A binder for this site on the HicA family toxin of Cerrena zonata had to reconcile several kinds of chemistry. A helix bearing both apolar and polar side chains lay beside a glycine-rich turn and a strand, with acidic and basic residues nearby. The problem was to cover the apolar surface without stranding a charge or a backbone polar group.

Target sequence: MAEYIFLRPVYFTDMCIMFGRRPTDLSYTFVLQALSACGVGISETTSGHMLRYPVDGQDVTIALHRDHHKAETIPRLTVIKIRNSMRRRWGWSRDTFRVVGDEDNGDD

Starting antibody Fv: VH: EVQLVESGGGLVQPGGSLRLSCAASGFTFSNYPMSWVRQAPGKGLEWVATIKQRASYAYYLDSVKGRFTISRDSSKNTLYLQMNSLRAEDTAVYYCAPFYLDDFDYWGQGTLVTVSS VL: DIQMTQSPSSLSASVGDRVTITCKASQNIFKMLAWYQQKPGKAPKTLIYLASNLLTGVPSRFSGSGSGTDFTLTISSLQPEDFATYFCLQQLGEFNTFGQGTKVEIK

Structure prediction before any mutation:
């Protein structure tokens, strides 16, 4: 049974971009905030962040590299790499995410 | 109107067990992670446990891991906390809240758990 | 494991004063911090989420700022109803940690 992740519209938009056909550059800090809203564990490392998500009762980790401490952007190619890792390791897809907001957007 | 009503608190001896319930209404319960937060008398707030929307995984404060079990029943819109091997330091008011609902400010009134001889 | 250090532990101030409460995280939590108000005998209430966003219905005299490790809650002109204890909560990832609280007493 798939577990849907319900997100506020602003976070949902970033996840849709990441998992879309043509991802764009994304804000580093905002992606981390969206991932935290998805229930992803986040730990700082010397080269970026380690991301944790439980799969079958076990934490499965993915590394997100930051080119330097002050980098504010995840380049498009890095967005594709991390999205593909999330597909393979966490089983996420574009269909994983749902919107939660002030108005109900319906059952679908 | 969103409502959260905790129940099941009471007086219990050390080593005993207690099951707390949180009845939720006014929102789609199954869409949100749910948490228990406690507050010992005269003390600050302490996060205890969180369970994911479909009960696929739960996270615990280290001091309660292995003793407490968080669970949920979406058909009844109810969150549970099974507390075993209770200790005096577990004495607190226990609140339930939706995890990470920064657009919603909903806490129940709490239910008091007292662990003493 | 992320530790939150909140200061001061308590303070006394007069109506109309500007009050500043700080929280320091042991590691970068970006803007994943909320502020709560708790009045005696009541459940906590959310004031601010994502470090700086006021919840609907929270008076504009409350504001939050900061990112990374250092965060501030400010009450620009303290009112009698602001007598309460204030908590920060870090919300980065799956484990959450409250600050120990700041009790604000009205002189």
């Amino acid at each position: 049974m798939a577990e849907y992740i319900f997100l506020r519209p602003v976070y949902f938009t970033d996840m849709c971009i990441m998992f879309g056909r043509r991802p764009t550059d994304l804000s580093y800090t905002f992606v981390l905030q969206a991932l935290s809203a998805c229930g992803v564990g986040i730990s700082e490392t010397t080269s970026g962040h380690m991301l944790r998500y439980p799969v079958d009762g076990q934490d499965v980790t993915i590394a997100l590299h930051r080119d330097h401490h002050k980098a504010e952007t995840i380049p498009r190619l890095t967005v594709i790499k991390i999205r593909n890792s999330m597909r393979r390791r966490w089983g996420w897809s574009r269909d994983t995410f749902r919107v939660v907001g002030d108005e109900d957007n319906g059952d679908d | 109107e969103v409502q959260l009503v905790e129940s099941g608190g009471g007086l219990v001896q050390p080593g005993g067990s207690l099951r707390l319930s949180c009845a939720a209404s006014g929102f789609t319960f199954s869409n949100y992670p749910m948490s228990w937060v406690r507050q010992a008398p005269g003390k600050g707030l302490e996060w205890v446990a969180t369970i994911k929307q479909r009960a696929s995984y739960a996270y615990y404060l280290d001091s309660v891991k292995g003793r407490f079990t968080i669970s949920r029943d979406s058909s009844k819109n109810t969150l549970y906390l099974q507390m075993n091997s209770l200790r005096a330091e577990d004495t607190a008011v226990y609140y339930c809240a939706p995890f990470y609902l920064d657009d919603f400010d909903y806490w129940g009134q709490g239910t008091l758990v007292t662990v003493s001889s | 494991d992320i530790q939150m250090t909140q200061s001061p532990s308590s303070l006394s101030a007069s109506v109309g004063d500007r009050v500043t409460i700080t929280c320091k995280a042991s590691q970068n939590i970006f803007k994943m911090l909320a502020w709560y108000q708790q009045k005696p005998g009541k459940a906590p209430k959310t004031l601010i989420y994502l470090a700086s966003n006021l919840l609907t219905g929270v008076p504009s005299r409350f504001s939050g700022s900061g990112s990374g490790t250092d965060f501030t809650l400010t009450i620009s002109s303290l009112q009698p109803e602001d007598f309460a204890t204030y908590f920060c909560l870090q919300q980065l990832g799956e484990f959450n940690t409250f600050g120990q609280g700041t009790k604000v007493e009205i002189k």

Numbering runs sequentially along each chain, not by an antibody convention. Binder residues carry HC (heavy chain) or LC (light chain), and all others belong to the target. Each design was built on the best so far, the incumbent, and compared with it. Every structure, and every gain, loss or tie in binding, was a computational estimate rather than a measurement.

## Design 1: LC Y49E

This swap replaced LC Tyr49, a framework residue without a persistent target contact. Predicted affinity went down. The variant could not be placed reliably on the target, so no contacts explained the loss, although the ring may have supported neighbouring loops.

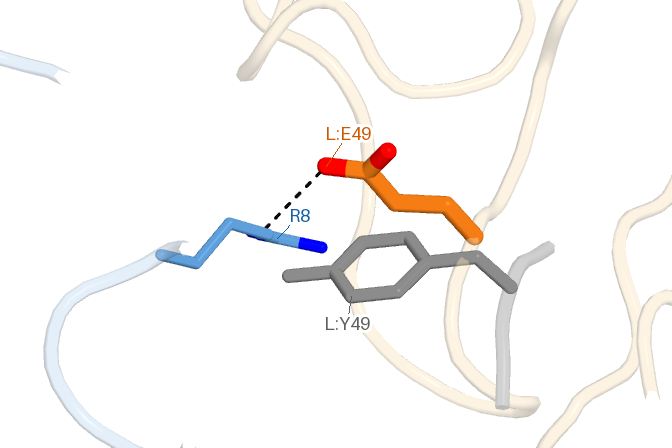
LC Y49E is shown near Arg8, with the old side chain in gray, the new one in orange and the target in blue. Throughout, dashed lines are the polar contacts of just the one model drawn; a bond that most other predictions lack is treated as absent in the text.

## Design 2: HC N31I/D103Y

HC Asn31 in CDR-H1 had rested on Phe6, and HC Asp103 in CDR-H3 had grazed Arg8. With both replaced, modelled binding suffered. No dependable pose emerged, and the effects of the two more hydrophobic residues could not be separated.

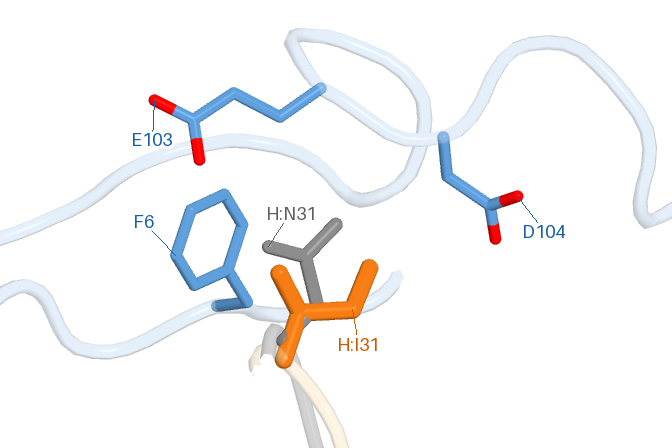
HC N31I is shown with Phe6, Glu103 and Asp104.

## Design 3: LC L92Y

LC Leu92 in CDR-L3 had lain against Ile42 on the target strand. The result of swapping it for tyrosine was that predicted binding deteriorated. The binding mode became uncertain, leaving it only a conjecture that the ring was too large.

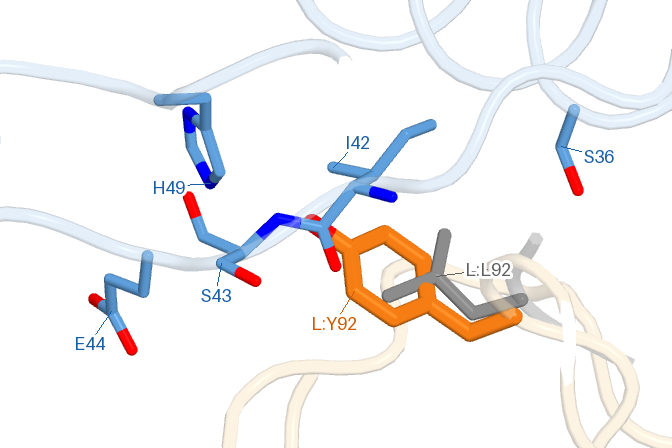
LC L92Y is overlaid on the earlier design's pose, with Ser36, Ile42 and His49.

## Design 4: LC N28F

LC Asn28 in CDR-L1 had only brushed Glu44. Phenylalanine there put computed binding below the incumbent's. Again the pose was unresolved, though an apolar ring would plausibly have gained little beside a carboxylate.

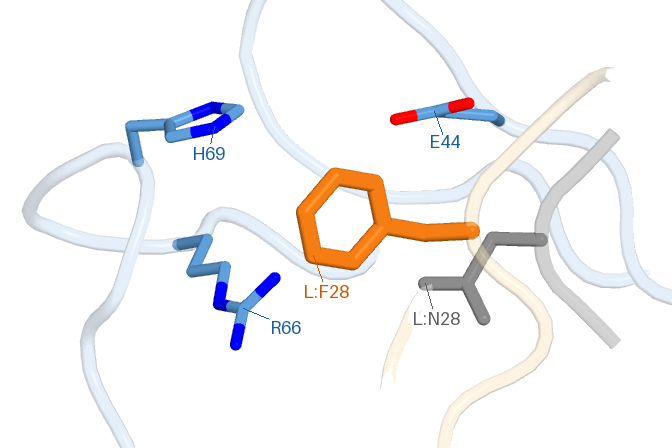
LC N28F is shown with Glu44, Arg66 and His69.

## Design 5: HC D103P/LC K31N

HC Asp103 had made marginal contact with Arg8, as had LC Lys31 in CDR-L1 with Gln33. With both swaps made, recognition was predicted to improve greatly, and this design became the incumbent.

LC Asn31 hydrogen-bonded to Gln33, while HC Pro103 still only skimmed Arg8. HC Tyr32 and HC Phe104 gained contact with Glu103, and HC Tyr100 with Arg8, although the LC Gln91 backbone lost its hydrogen bond to Ser36. Amide pairing and a stiffer CDR-H3 were both plausible contributors, but neither swap could be credited alone.

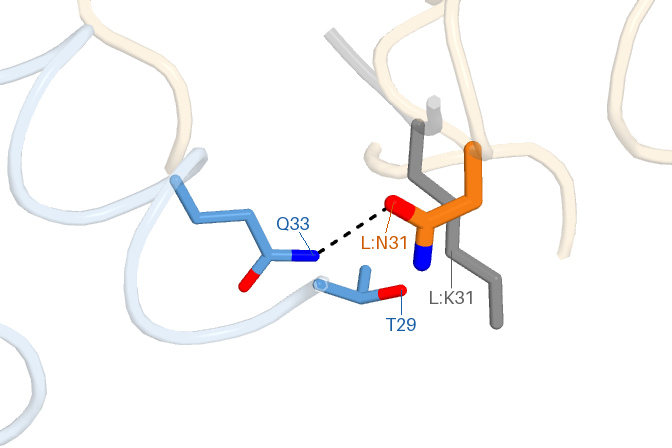
LC K31N is shown with Thr29 and Gln33.

## Design 6: LC E94P

LC Glu94 in CDR-L3 had formed a salt bridge with Arg52. With proline in its place, modelled engagement waned sharply. The ring settled against Gly39, Val40 and Gly41, but the bridge disappeared, as did heavy-chain contacts with Phe6 and Glu103. Packing alone apparently could not replace the ion pair, and proline may also have strained the loop.

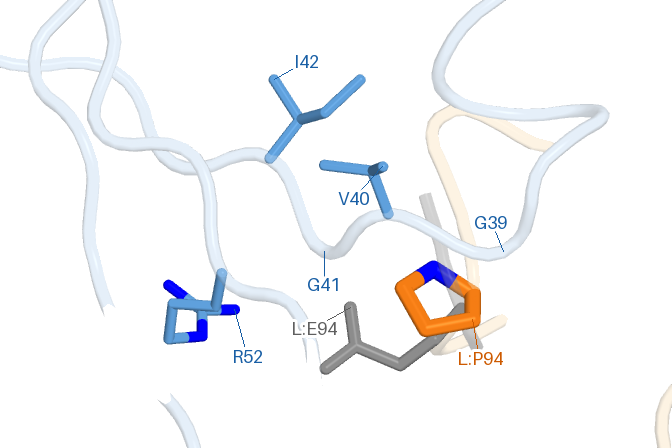
LC E94P is shown with Gly39, Val40, Gly41 and Arg52.

## Design 7: LC M32L

LC Met32 in CDR-L1 had spanned Leu32 and Gln33 on the target helix. Predicted affinity for the leucine variant fell steeply. It retained Gln33 but lost Leu32, suggesting that the flexible, unbranched methionine reached a surface that a shorter, branched chain could not.

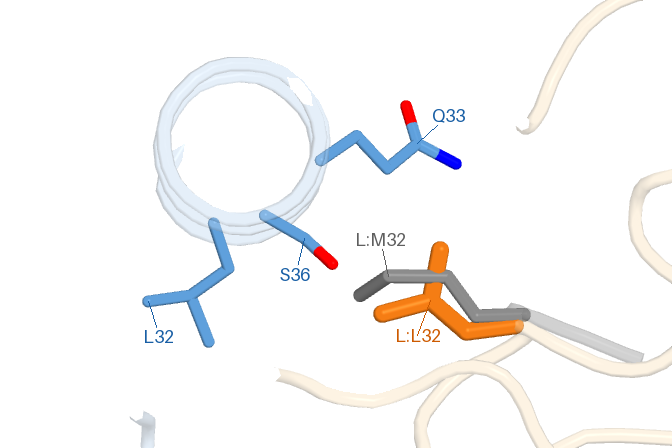
LC M32L is shown with Leu32, Gln33 and Ser36.

## Design 8: LC L50V

LC Leu50 in CDR-L2 had lightly touched Tyr11 and Gln33. On shortening it to valine, computed binding suffered. Only the light contact with Gln33 remained. New hydrogen bonds from HC Lys52 to Tyr53 and from HC Tyr100 to the Arg8 backbone did not compensate, so even peripheral apolar cover may have mattered.

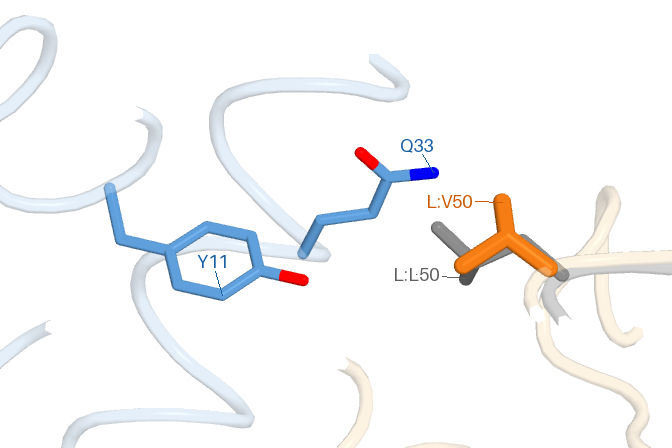
LC L50V is shown with Tyr11 and Gln33.

## Design 9: LC L92V

Here LC Leu92, still against Ile42, became valine. The upshot was a severe deterioration in predicted binding. Valine also met Ile42, so the contacts did not explain the drop, but a shorter, β-branched residue may have filled the space less well.

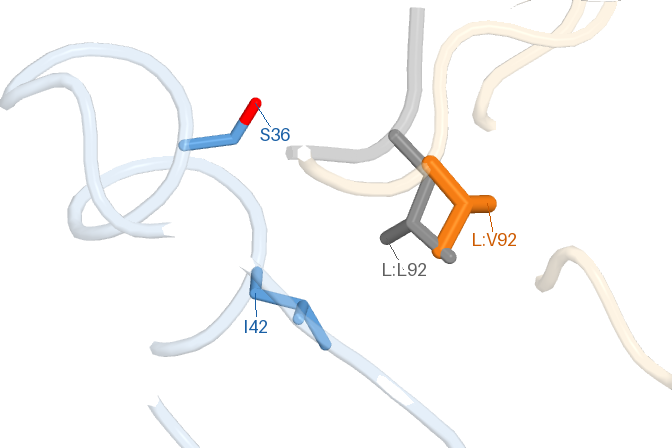
LC L92V is shown with Ser36 and Ile42.

## Design 10: HC P103Q

HC Pro103 had scarcely reached Arg8. Glutamine left modelled binding down on the incumbent. It found no lasting partner, and HC Phe104 parted from Glu103. Proline therefore seemed to act by shaping CDR-H3 more than by direct contact.

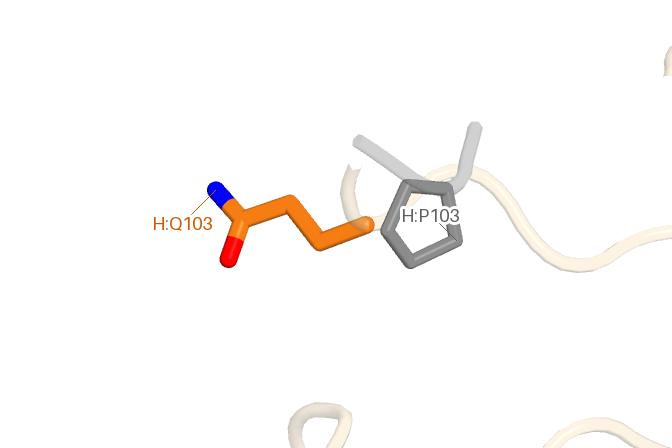
HC P103Q is shown with no target residue close enough to be drawn.

## Design 11: HC Y32D

HC Tyr32 in CDR-H1 had both leaned on Glu103 and hydrogen-bonded to it. With aspartate substituted, recognition was expected to deteriorate substantially. The new residue merely grazed Val100, and HC Phe104 traded Glu103 for Arg8. Losing the ring and introducing a carboxylate near an acidic stretch were both likely costs.

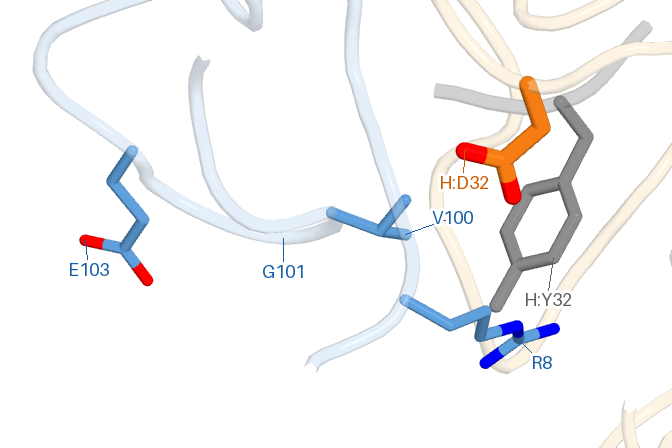
HC Y32D is shown with Arg8, Val100 and Glu103.

## Design 12: HC Y57H

HC Tyr57 in CDR-H2 had covered Tyr53 and Pro54 and hydrogen-bonded to the Pro54 backbone. With histidine, predicted engagement persisted essentially unchanged, and the incumbent stood. The packing survived without the hydrogen bond, and HC Gln53 gained contact with Phe6. A flat ring appeared sufficient in this setting.

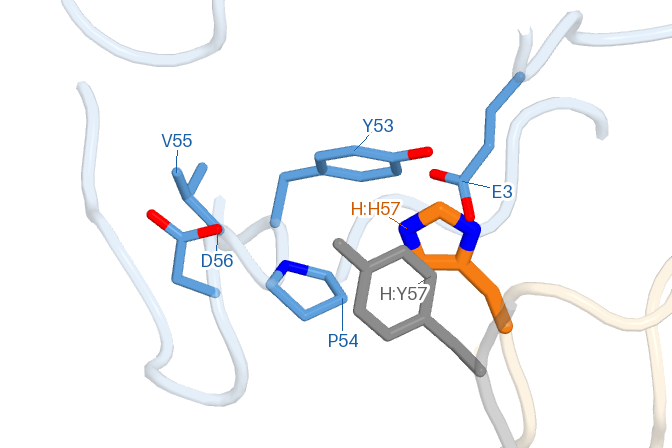
HC Y57H is shown with Tyr53 and Pro54.

## Design 13: HC Y100Q

HC Tyr100 in CDR-H3 had lain along Arg8 and hydrogen-bonded to the Phe6 backbone. Predicted affinity for the glutamine variant went up, making it the incumbent. Glutamine itself only brushed Arg8, and HC Asn31 left Phe6, but HC Tyr59 now met Gly39 and LC Leu92 reached Leu32. The gain was presumably indirect, with the removal of bulk letting other loops seat more closely.

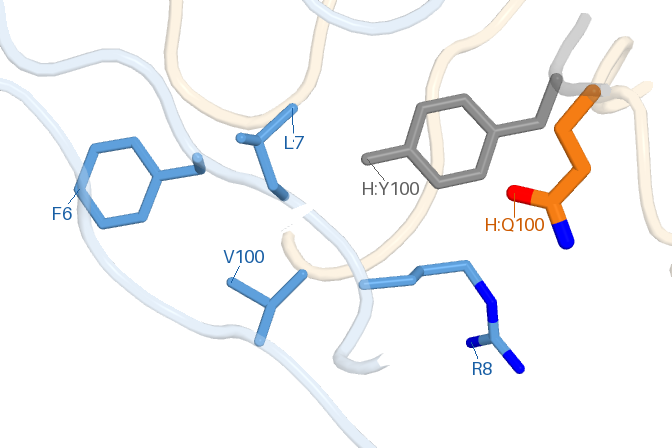
HC Y100Q is shown with Phe6, Leu7 and Arg8.

## Design 14: LC E94R

LC Glu94 had touched Gly39 and paired with Arg52. On reversing its charge, modelled binding improved, and the swap was carried forward.

LC Arg94 bridged to Asp59, which had been a nearby like charge for the glutamate in the starting complex. It also ran along Gly39, Val40 and Gly41 and made a backbone-to-backbone hydrogen bond with Val40. HC Lys52 and HC Tyr57 gained hydrogen bonds to the backbones of Ala37 and Gly39 respectively, while HC Tyr59 lost its bond to Gly39. Arginine probably suited the site by combining an ion pair with coverage of the turn.

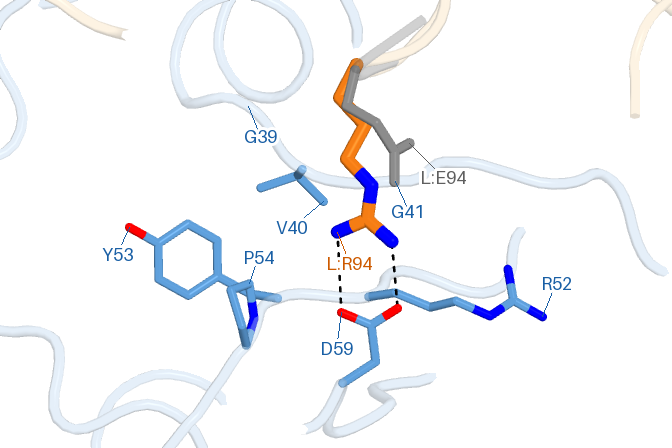
LC E94R is shown with Gly39, Val40, Gly41, Arg52 and Asp59.

## Design 15: HC Y57L/LC R94K

HC Tyr57 had covered Gly39, Tyr53 and Pro54 and bonded to the Gly39 backbone, while LC Arg94 had held the turn and Asp59. The net result of the two swaps was weaker predicted binding. HC Leu57 kept Tyr53 and Pro54 but lost Gly39. LC Lys94 kept the turn contacts but, despite its charge, made no bridge to Asp59. Either loss could have been responsible.

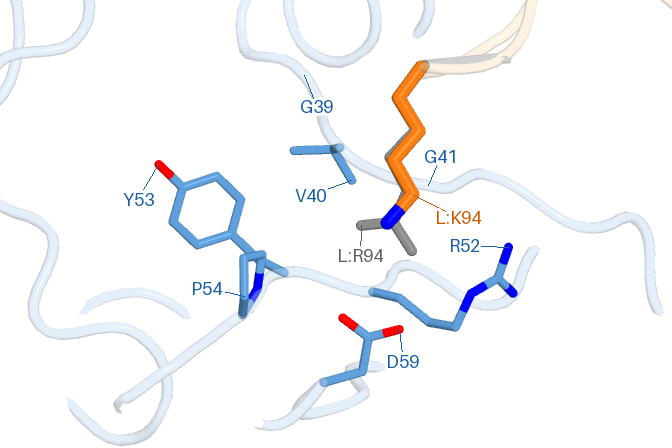
LC R94K is shown with Gly39, Val40, Gly41 and Asp59.

## Design 16: LC L92Y

Tyrosine was tried again at LC Leu92, which now contacted Leu32 as well as Ile42. Computed binding fell far below the incumbent's. The ring kept Ile42 and hydrogen-bonded to His49 but lost Leu32. Despite some new contacts elsewhere, LC Arg94 let go of Val40 and HC Tyr59 of Gly39. Together with the valine result, this suggested a space closely matched to leucine.

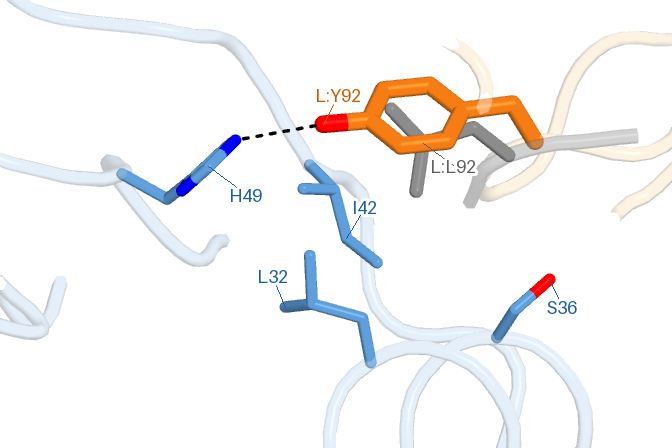
LC L92Y is shown with Leu32, Ser36, Ile42 and His49.

## What the predictions favored

The best design was Design 14, carrying HC Y100Q/D103P and LC K31N/E94R. Its interface was modelled with confidence, and its predicted binding far exceeded that of the starting Fv.

Final sequence: VH: EVQLVESGGGLVQPGGSLRLSCAASGFTFSNYPMSWVRQAPGKGLEWVATIKQRASYAYYLDSVKGRFTISRDSSKNTLYLQMNSLRAEDTAVYYCAPFQLDPFDYWGQGTLVTVSS VL: DIQMTQSPSSLSASVGDRVTITCKASQNIFNMLAWYQQKPGKAPKTLIYLASNLLTGVPSRFSGSGSGTDFTLTISSLQPEDFATYFCLQQLGRFNTFGQGTKVEIK

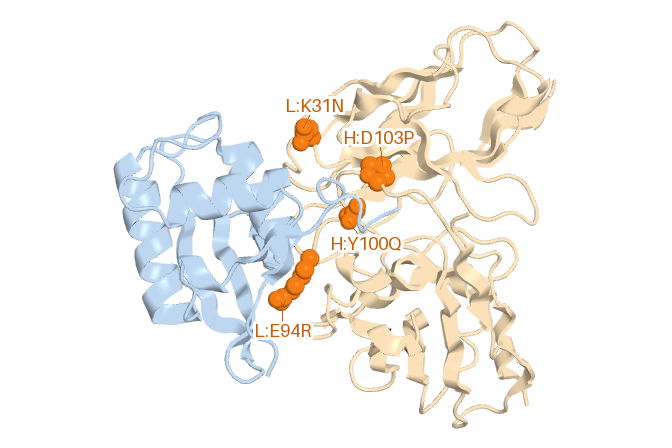
The final complex is shown with the target in pale blue, the binder in pale orange and the changed side chains as orange spheres.

The predictions favored closely fitted apolar side chains against the helix and strand: LC Met32 on Leu32 and Gln33, and LC Leu92 between Leu32 and Ile42. LC Phe30, never varied, covered the adjoining surface. The favored polar partners were LC Arg94, reaching across the turn to Asp59, and LC Asn31 facing Gln33, although the latter was never tested alone. The LC Gly93 backbone bond to Ser36 and the HC Asp102 bridge to Arg8 were present in both the starting and final models.

In the heavy chain, the models preferred proline at position 103, glutamine over tyrosine at 100, and tyrosine over aspartate at 32, while a ring at 57 served to cover Tyr53 and Pro54. They argued against resizing LC Leu92, shortening LC Met32 or LC Leu50, and placing proline at LC 94, and less informatively against glutamate at LC 49 or phenylalanine at LC 28. New hydrogen bonds did not rescue predicted binding where close apolar packing had been given up.